An arginine on a helix of the target, a DUF4274 domain-containing protein from Streptococcus, is touched by both chains of the starting antibody Fv. Beside it lie an aspartate and a leucine, with aromatic side chains on either flank.

Target: MEAIEIVKNLLETEDLDMFSKIISDVSSEEILYLFVCNFNYDGNIDKLYYIINHSLCSRNIALKIFYLLDGYSFLLGDLDNFSDQSVPLLLDRIYTGLVSNDFSKGNIEIQSEFTKVQIYKLKKLDFNIPTDILFGIEGNFIDSTL

Starting antibody: VH: QVQLQESGPGLVKPSETLSLTCTVSGFKLKSPSVHWVRQAPGKGLEWLGVIFSSGSPLYNTPFTSRLTISVDTSKNQFSLKLSSVTAADTAVYYCARLSFPGSDHWGQGTLVTVSS VL: EIVLTQSPDFQSVTPKEKVTITCRASQSIFDTLHWYQQKPDQSPKLLIKHAKTLQSGIPSRFSGSGSGTDFTLTINSLEAEDAATYYCQQGYSLPLTFGQGTKLEIK

The two are predicted to dock like this:
Amino acid sequence: MEAIEIVKNLLETEDLDMFSKIISDVSSEEILYLFVCNFNYDGNIDKLYYIINHSLCSRNIALKIFYLLDGYSFLLGDLDNFSDQSVPLLLDRIYTGLVSNDFSKGNIEIQSEFTKVQIYKLKKLDFNIPTDILFGIEGNFIDSTL
Amino acid sequence: QVQLQESGPGLVKPSETLSLTCTVSGFKLKSPSVHWVRQAPGKGLEWLGVIFSSGSPLYNTPFTSRLTISVDTSKNQFSLKLSSVTAADTAVYYCARLSFPGSDHWGQGTLVTVSS
Amino acid sequence: EIVLTQSPDFQSVTPKEKVTITCRASQSIFDTLHWYQQKPDQSPKLLIKHAKTLQSGIPSRFSGSGSGTDFTLTINSLEAEDAATYYCQQGYSLPLTFGQGTKLEIK
Repeated sequence: MEAIEIVKNLLETEDLDMFSKIISDVSSEEILYLFVCNFNYDGNIDKLYYIINHSLCSRNIALKIFYLLDGYSFLLGDLDNFSDQSVPLLLDRIYTGLVSNDFSKGNIEIQSEFTKVQIYKLKKLDFNIPTDILFGIEGNFIDSTL
Repeated sequence: QVQLQESGPGLVKPSETLSLTCTVSGFKLKSPSVHWVRQAPGKGLEWLGVIFSSGSPLYNTPFTSRLTISVDTSKNQFSLKLSSVTAADTAVYYCARLSFPGSDHWGQGTLVTVSS
Repeated sequence: EIVLTQSPDFQSVTPKEKVTITCRASQSIFDTLHWYQQKPDQSPKLLIKHAKTLQSGIPSRFSGSGSGTDFTLTINSLEAEDAATYYCQQGYSLPLTFGQGTKLEIK
């Protein structure tokens, strides 16, 4: 089955028990990457827990989720930007894993979503933020278009 | 081994400010997020608030006007101040790292009694 | 705010028996439900994380199940040292909340 068809099925599956079964059979970092890039971050985030808990959720995938959940506002402390109060808790979980090196290194390029101004502000708040969170991770380019 | 230790005065007079410190040791602690939880004698656990890696706190709604949670990263210390206390604030106060991933770490708790 | 309702509030139990404690959430919290044990004058001790994950050093007679809104803590063969108060806690959304507690006593 093509990676794109698997990703579309995961995105469309609303039954979390069925989602869990499908995602557990995924053996590709690329499928996880395509899923997280096309996920609707304005909705319910329960599916992201399945991604974070997946054995193939690399540091690269976790960082991509961190950016797309608005990790910048979380790190800056602008918590009023989160109307869904589950999002800051998930961001804290992901960030803790990133700074503790609890995620394995992956292969997919993750471009930083922070501007130079944002990186400057973050460094003034916390000098010890890992470099790859600020600047991204080098790796293989994957076109995220479905 | 991560350890958390609460400290502060055990007795506080009504209308005064309750002030507690949580000292963290053990270099396995990578997340600065620390939660504060209290337990009135014979009662259940009540979440007070959290301070995240940014140093920004979030408070449980009933406490937003009276509670201040802060961090001094140079000392690995977290502070809780609760103003205008009454007898209803008598409790054991805990600081805790409720980490994901990994196991939780709780301090031993410190009893604060609000009495004249 | 997510309300967690435990059942029962207390139970007197004979050693070696199976004990089941339930926790119902007022909305779906996925698997973000944790079980704590608290003995008198002690801090809460984490037993089960994310509904089902037994923590290191916790006896295998403890197990957790459930997802969504309905969760269960099971002690398959109660030991005398299991006399304690048990709390569920959701880590899904702020504010964090706890169940009201279930006190287990030994007959």

All structures and outcomes here are computed predictions, not measurements. Numbering is sequential along each chain. Each step mutates the reference, the best design so far.

## Step 1: Three rings

Is the heavy-chain F100Y + light-chain F30E + light-chain H50Q variant predicted to be a stronger binder than the reference? No, equivalent, so the reference stands. Heavy-chain Y100 adds a hydrogen bond to target L89's backbone, while light-chain Q50 loses one to target R93. Light-chain E30 hydrogen-bonds to target Y50 but approaches the similarly charged D46. Gains and losses may cancel in the shifted pose.

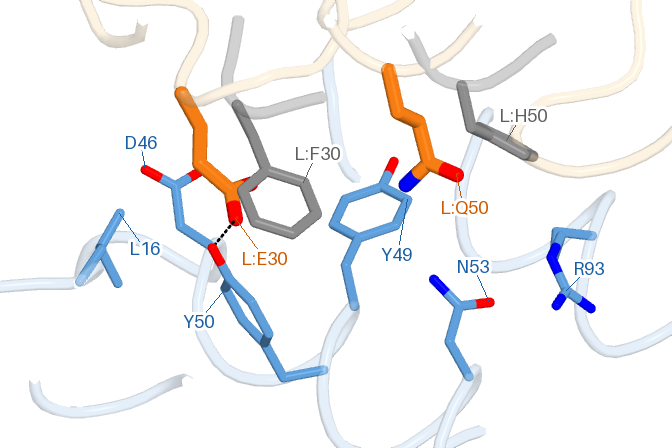
Light-chain F30E + H50Q near target D46, Y50 and R93, with old side chains gray, new ones orange and target residues blue. Here and below, any dashes link polar atoms that lie close in one sampled model; the text counts only contacts that most of the models share.

## Step 2: Removing a hydroxyl

Does light-chain S93A reduce predicted affinity? No, it seems steady, and serine stays. The pose moves, but alanine still meets target S86 and adds Q85, suggesting the hydroxyl is dispensable.

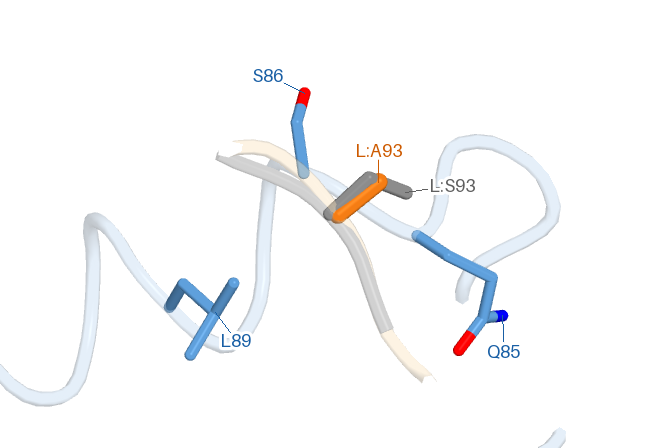
Light-chain S93A with target Q85, S86 and L89.

## Step 3: Three loops

Would you expect heavy-chain K30T + heavy-chain S54I + light-chain L96M to bind less or more avidly? About equally, by prediction, so none is kept. Heavy-chain I54 settles against target F74, Y95 and F127, perhaps offsetting light-chain M96's fainter contact with target L89. Heavy-chain position 30 has no lasting partner either way.

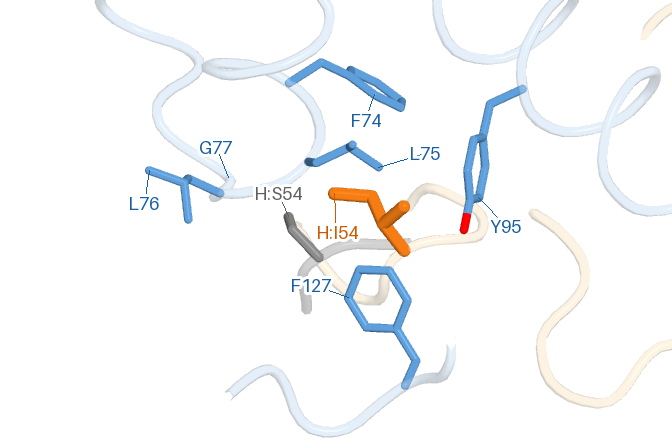
Heavy-chain S54I with target F74, Y95 and F127.

## Step 4: Ring to branch

Would the light-chain F30I variant bind less well? No, it is predicted to bind far better, and becomes the reference. This CDR-L1 isoleucine retains phenylalanine's contacts with target Y49 and Y50 and adds D46. The pose shifts, bringing hydrogen bonds from heavy-chain S99 to target D92 and light-chain D31 to target N53. A compact, uncharged side chain probably seats better against this helix.

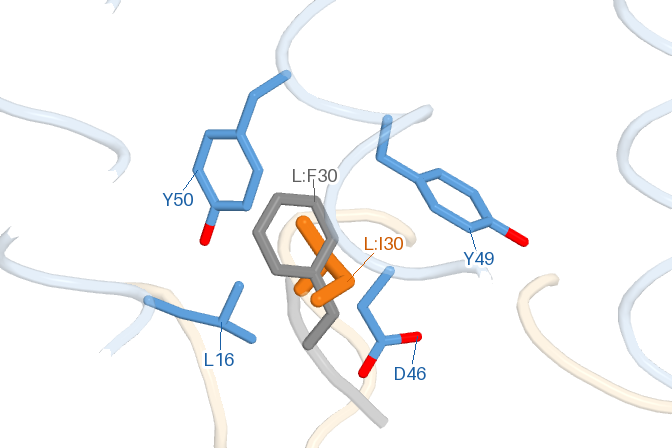
Light-chain F30I with target D46, Y49 and Y50.

## Step 5: An extra methyl

Is modelled binding better with heavy-chain S31T? No, about the same, so it is dropped. Neither side chain consistently reaches the target from this CDR-H1 position.

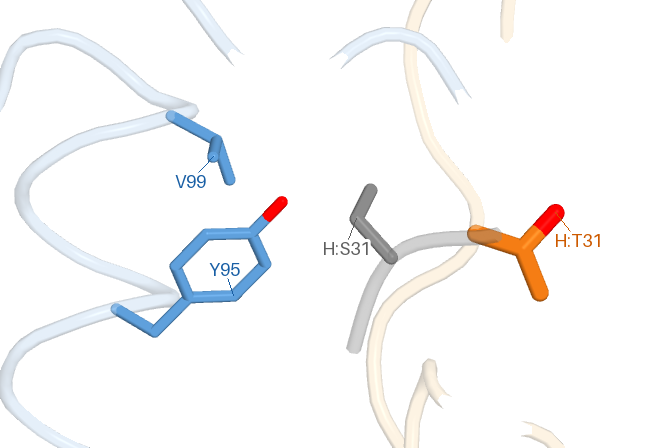
Heavy-chain S31T with target Y95 and V99.

## Step 6: Facing a leucine

Is the light-chain L96F variant a stronger predicted binder? No, weaker, so leucine stays. Both residues touch target L89, but the antibody shifts. Heavy-chain S56 and S99 lose their hydrogen bonds to target G77 and D92, although heavy-chain S53 picks up D92. The ring may be too bulky here.

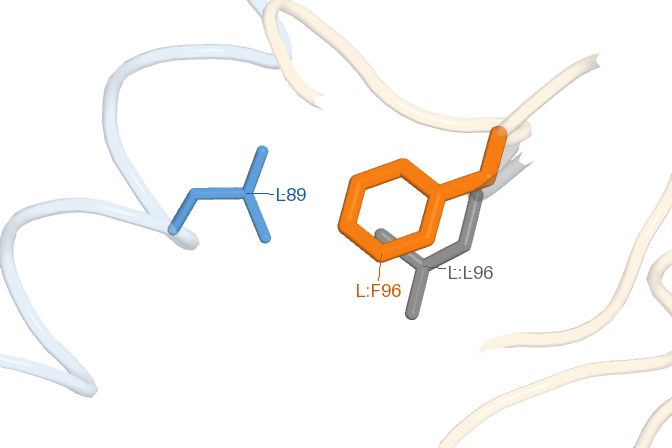
Light-chain L96F with target L89.

## Step 7: CDR-H1 and CDR-H3

Does heavy-chain S33I + R97M + P101G reduce affinity? No, predicted affinity rises, and all three enter the reference. Position 33 loses its hydrogen bond to target D92, position 97 its faint touch on target T96, and position 101 its contacts with target G97 and D102.

These losses do not explain the gain, which may come from the new pose: light-chain D31 forms a salt bridge with target R93, and heavy-chain S54 hydrogen-bonds to target L76's backbone. No single mutation can take the credit.

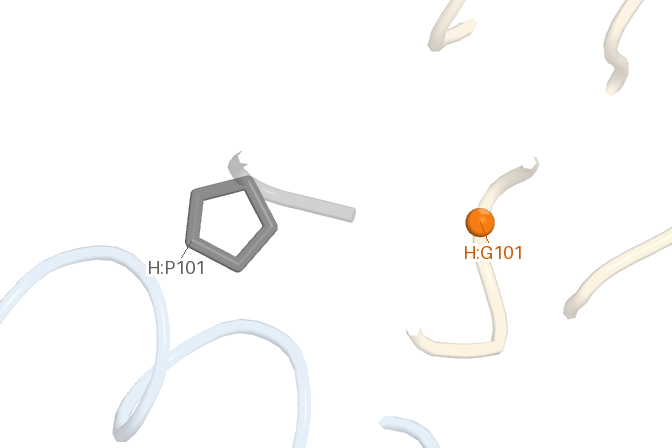
Heavy-chain P101G, with the old binder laid onto the new pose and no target residue close enough to draw.

## Step 8: Ring to flexible chain

Does the heavy-chain F100M variant bind less or more avidly? The prediction is about equal, so phenylalanine remains. A hydrogen bond from its backbone to target D92 gives way to methionine's packing against L89 and D92, apparently an even trade.

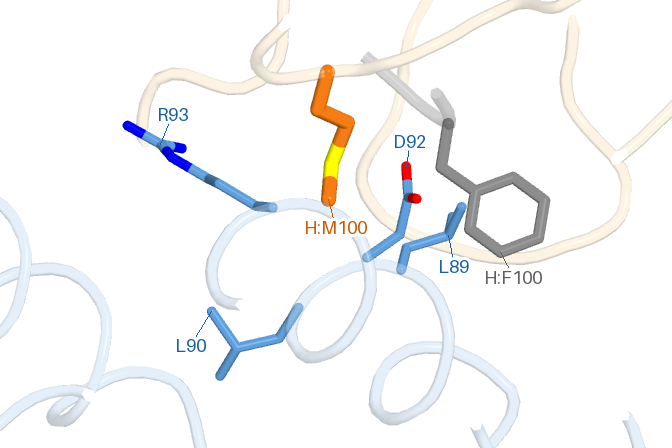
Heavy-chain F100M with target L89, D92 and R93, the old binder laid onto the new pose.

## Step 9: An aromatic in CDR-L3

Would the light-chain L94F variant bind less well? No, about as well in the model, and the reference holds. The backbone hydrogen bond with target Q85 and the contact with L89 both persist. Extra packing against target Q85 and P88 brings no evident benefit.

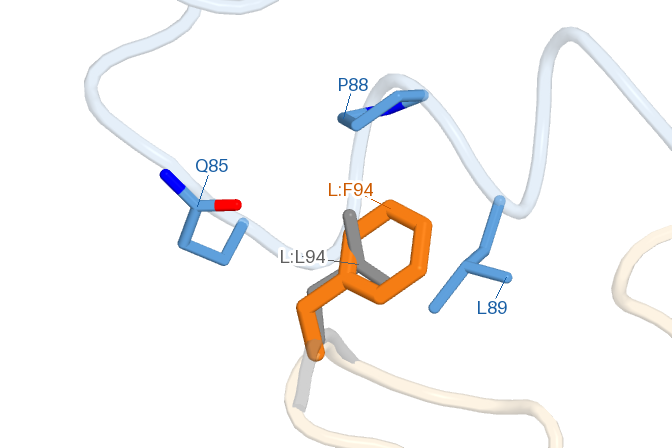
Light-chain L94F with target Q85, P88 and L89.

## Step 10: Lysine to tryptophan

Does the antibody bind better with heavy-chain K30W? No, computed binding is about the same, so lysine stays. Lysine only grazes target D126, whereas tryptophan rests against T96 and its neighbours reach target Y95, F127 and N128. Losing the hydrogen bond from heavy-chain S56 to target G77 may offset this.

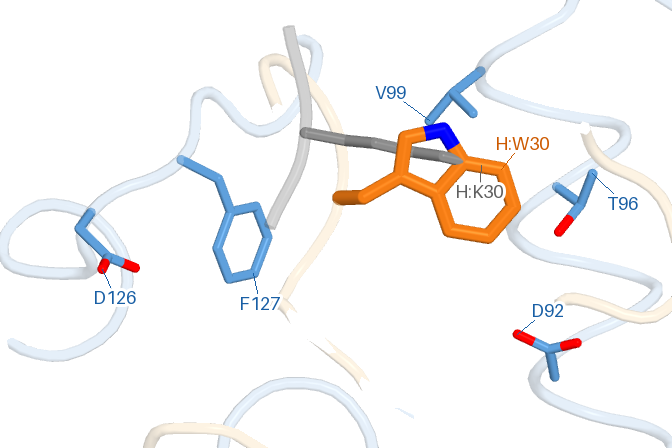
Heavy-chain K30W with target T96, D126 and F127.

## Step 11: CDR-L1 and CDR-L3

Is the light-chain T32Y + S93H + L94N variant stronger than the reference? No, it is predicted to be far weaker and is discarded. The original residues lie against target Y49, S86 and L89, respectively. The variant cannot be placed reliably, so contacts cannot identify the cause. Crowding and the loss of a hydrophobic side chain are both plausible.

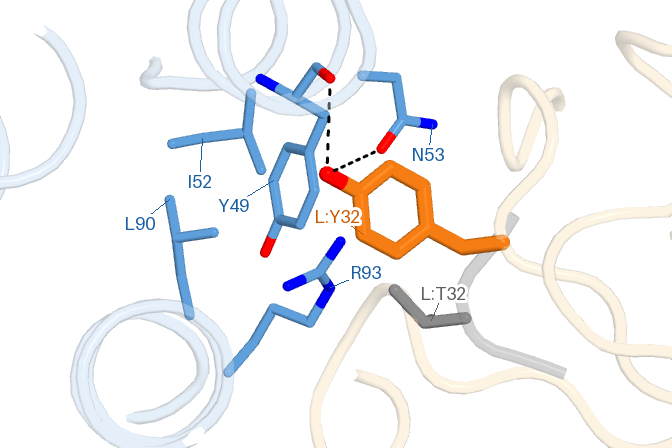
Light-chain T32Y with target Y49, N53 and R93.

## Step 12: The second CDRs

Does heavy-chain F52V + heavy-chain L58Q + light-chain H50E reduce predicted affinity? No, it seems steady, and the reference is unchanged. Heavy-chain V52 keeps target G77 but loses F74 and L79. Possibly compensating, heavy-chain Q58 retains target L79 and hydrogen-bonds to D80, while light-chain E50 adds a salt bridge to its contact with target R93.

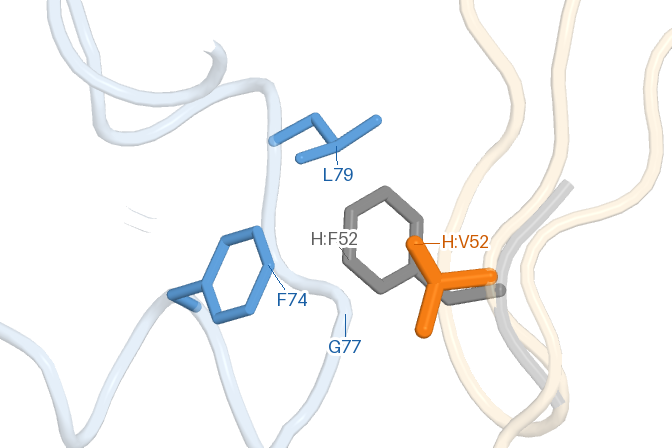
Heavy-chain F52V with target F74, G77 and L79.

## Step 13: Adding a charge

Would you expect the light-chain S93D variant to bind less or more avidly? Less avidly, by prediction, so serine stays. Where serine rests against target S86, aspartate hydrogen-bonds to its backbone but sits near target D84. Repulsion between the acids is a likely cost, and heavy-chain S54 and S56 also lose their hydrogen bonds to the target.

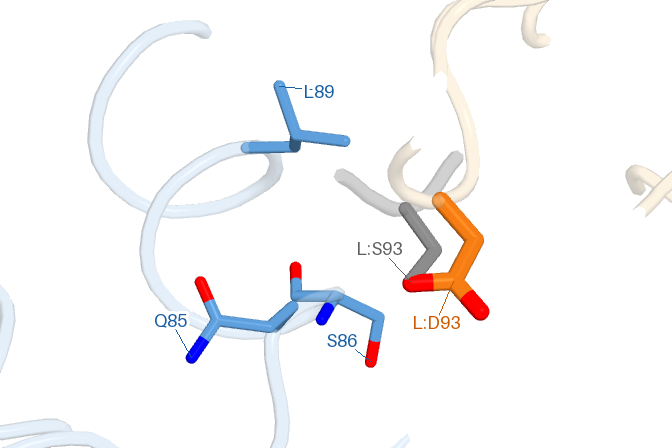
Light-chain S93D with target Q85, S86 and L89.

## Step 14: Serine to methionine

Would the heavy-chain S54M variant bind less well? No, it is modelled to bind about as well, and is not kept. Methionine trades the hydrogen bond to target L76's backbone for hydrophobic contact with L125, seemingly of similar worth.

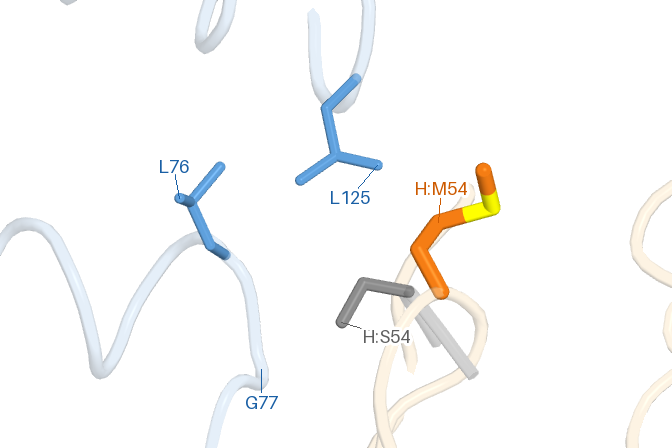
Heavy-chain S54M with target L76, G77 and L125.

## Step 15: Serine to tyrosine

Is predicted binding better with heavy-chain S56Y? No, about the same, so serine remains. Tyrosine lies along target G77 and D78, which may make up for the lost hydrogen bond to G77's backbone.

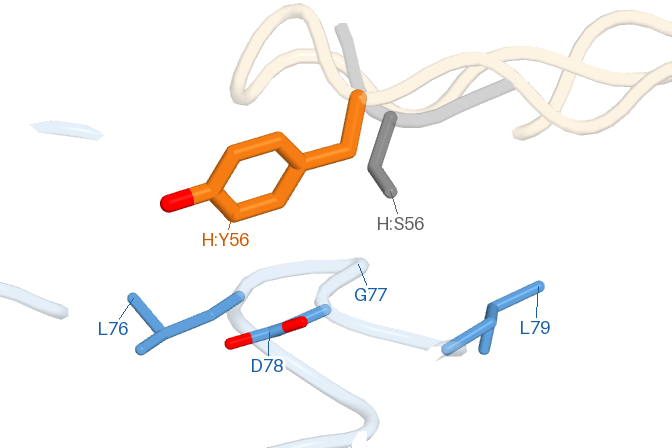
Heavy-chain S56Y with target G77, D78 and L79.

## What the target wants

The best design carries light-chain F30I and heavy-chain S33I + R97M + P101G. Its interface is confidently modelled, and it is predicted to bind far better than the start.

Final antibody: VH: QVQLQESGPGLVKPSETLSLTCTVSGFKLKSPIVHWVRQAPGKGLEWLGVIFSSGSPLYNTPFTSRLTISVDTSKNQFSLKLSSVTAADTAVYYCAMLSFGGSDHWGQGTLVTVSS VL: EIVLTQSPDFQSVTPKEKVTITCRASQSIIDTLHWYQQKPDQSPKLLIKHAKTLQSGIPSRFSGSGSGTDFTLTINSLEAEDAATYYCQQGYSLPLTFGQGTKLEIK

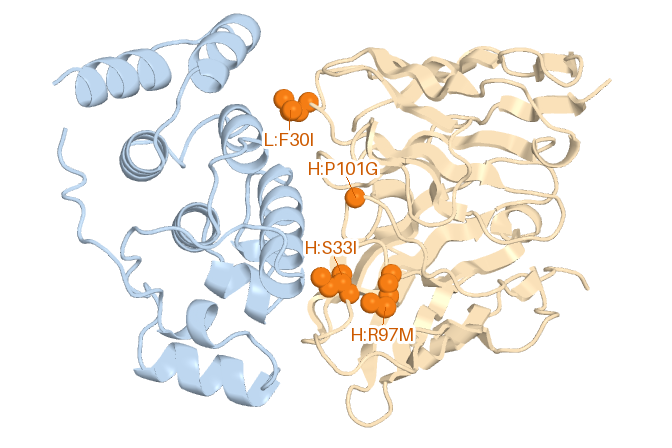
The final complex, with the target pale blue, the binder pale orange and side chains that differ from the start as orange spheres.

On the light chain, the predictions favor a compact hydrophobic residue at position 30 against target D46, Y49 and Y50, and an acid at 31 facing target R93. Light-chain Y92 hydrogen-bonds to target D46, while light-chain L94 and L96 cover target L89.

On the heavy chain, hydrophobic F52 and L58 meet target L79, and small polar S54 and S56 hydrogen-bond to the nearby target backbone, though all four tolerate alternatives. Heavy-chain I33, M97 and G101 are favored as a set.

The predictions disfavor three light-chain changes: an acid at 93 near target D84, phenylalanine at 96, and T32Y + S93H + L94N together. Extra contact alone is a poor guide: both gains accompany a shifted pose with new polar bonds away from the mutations, so judge each change across the whole interface.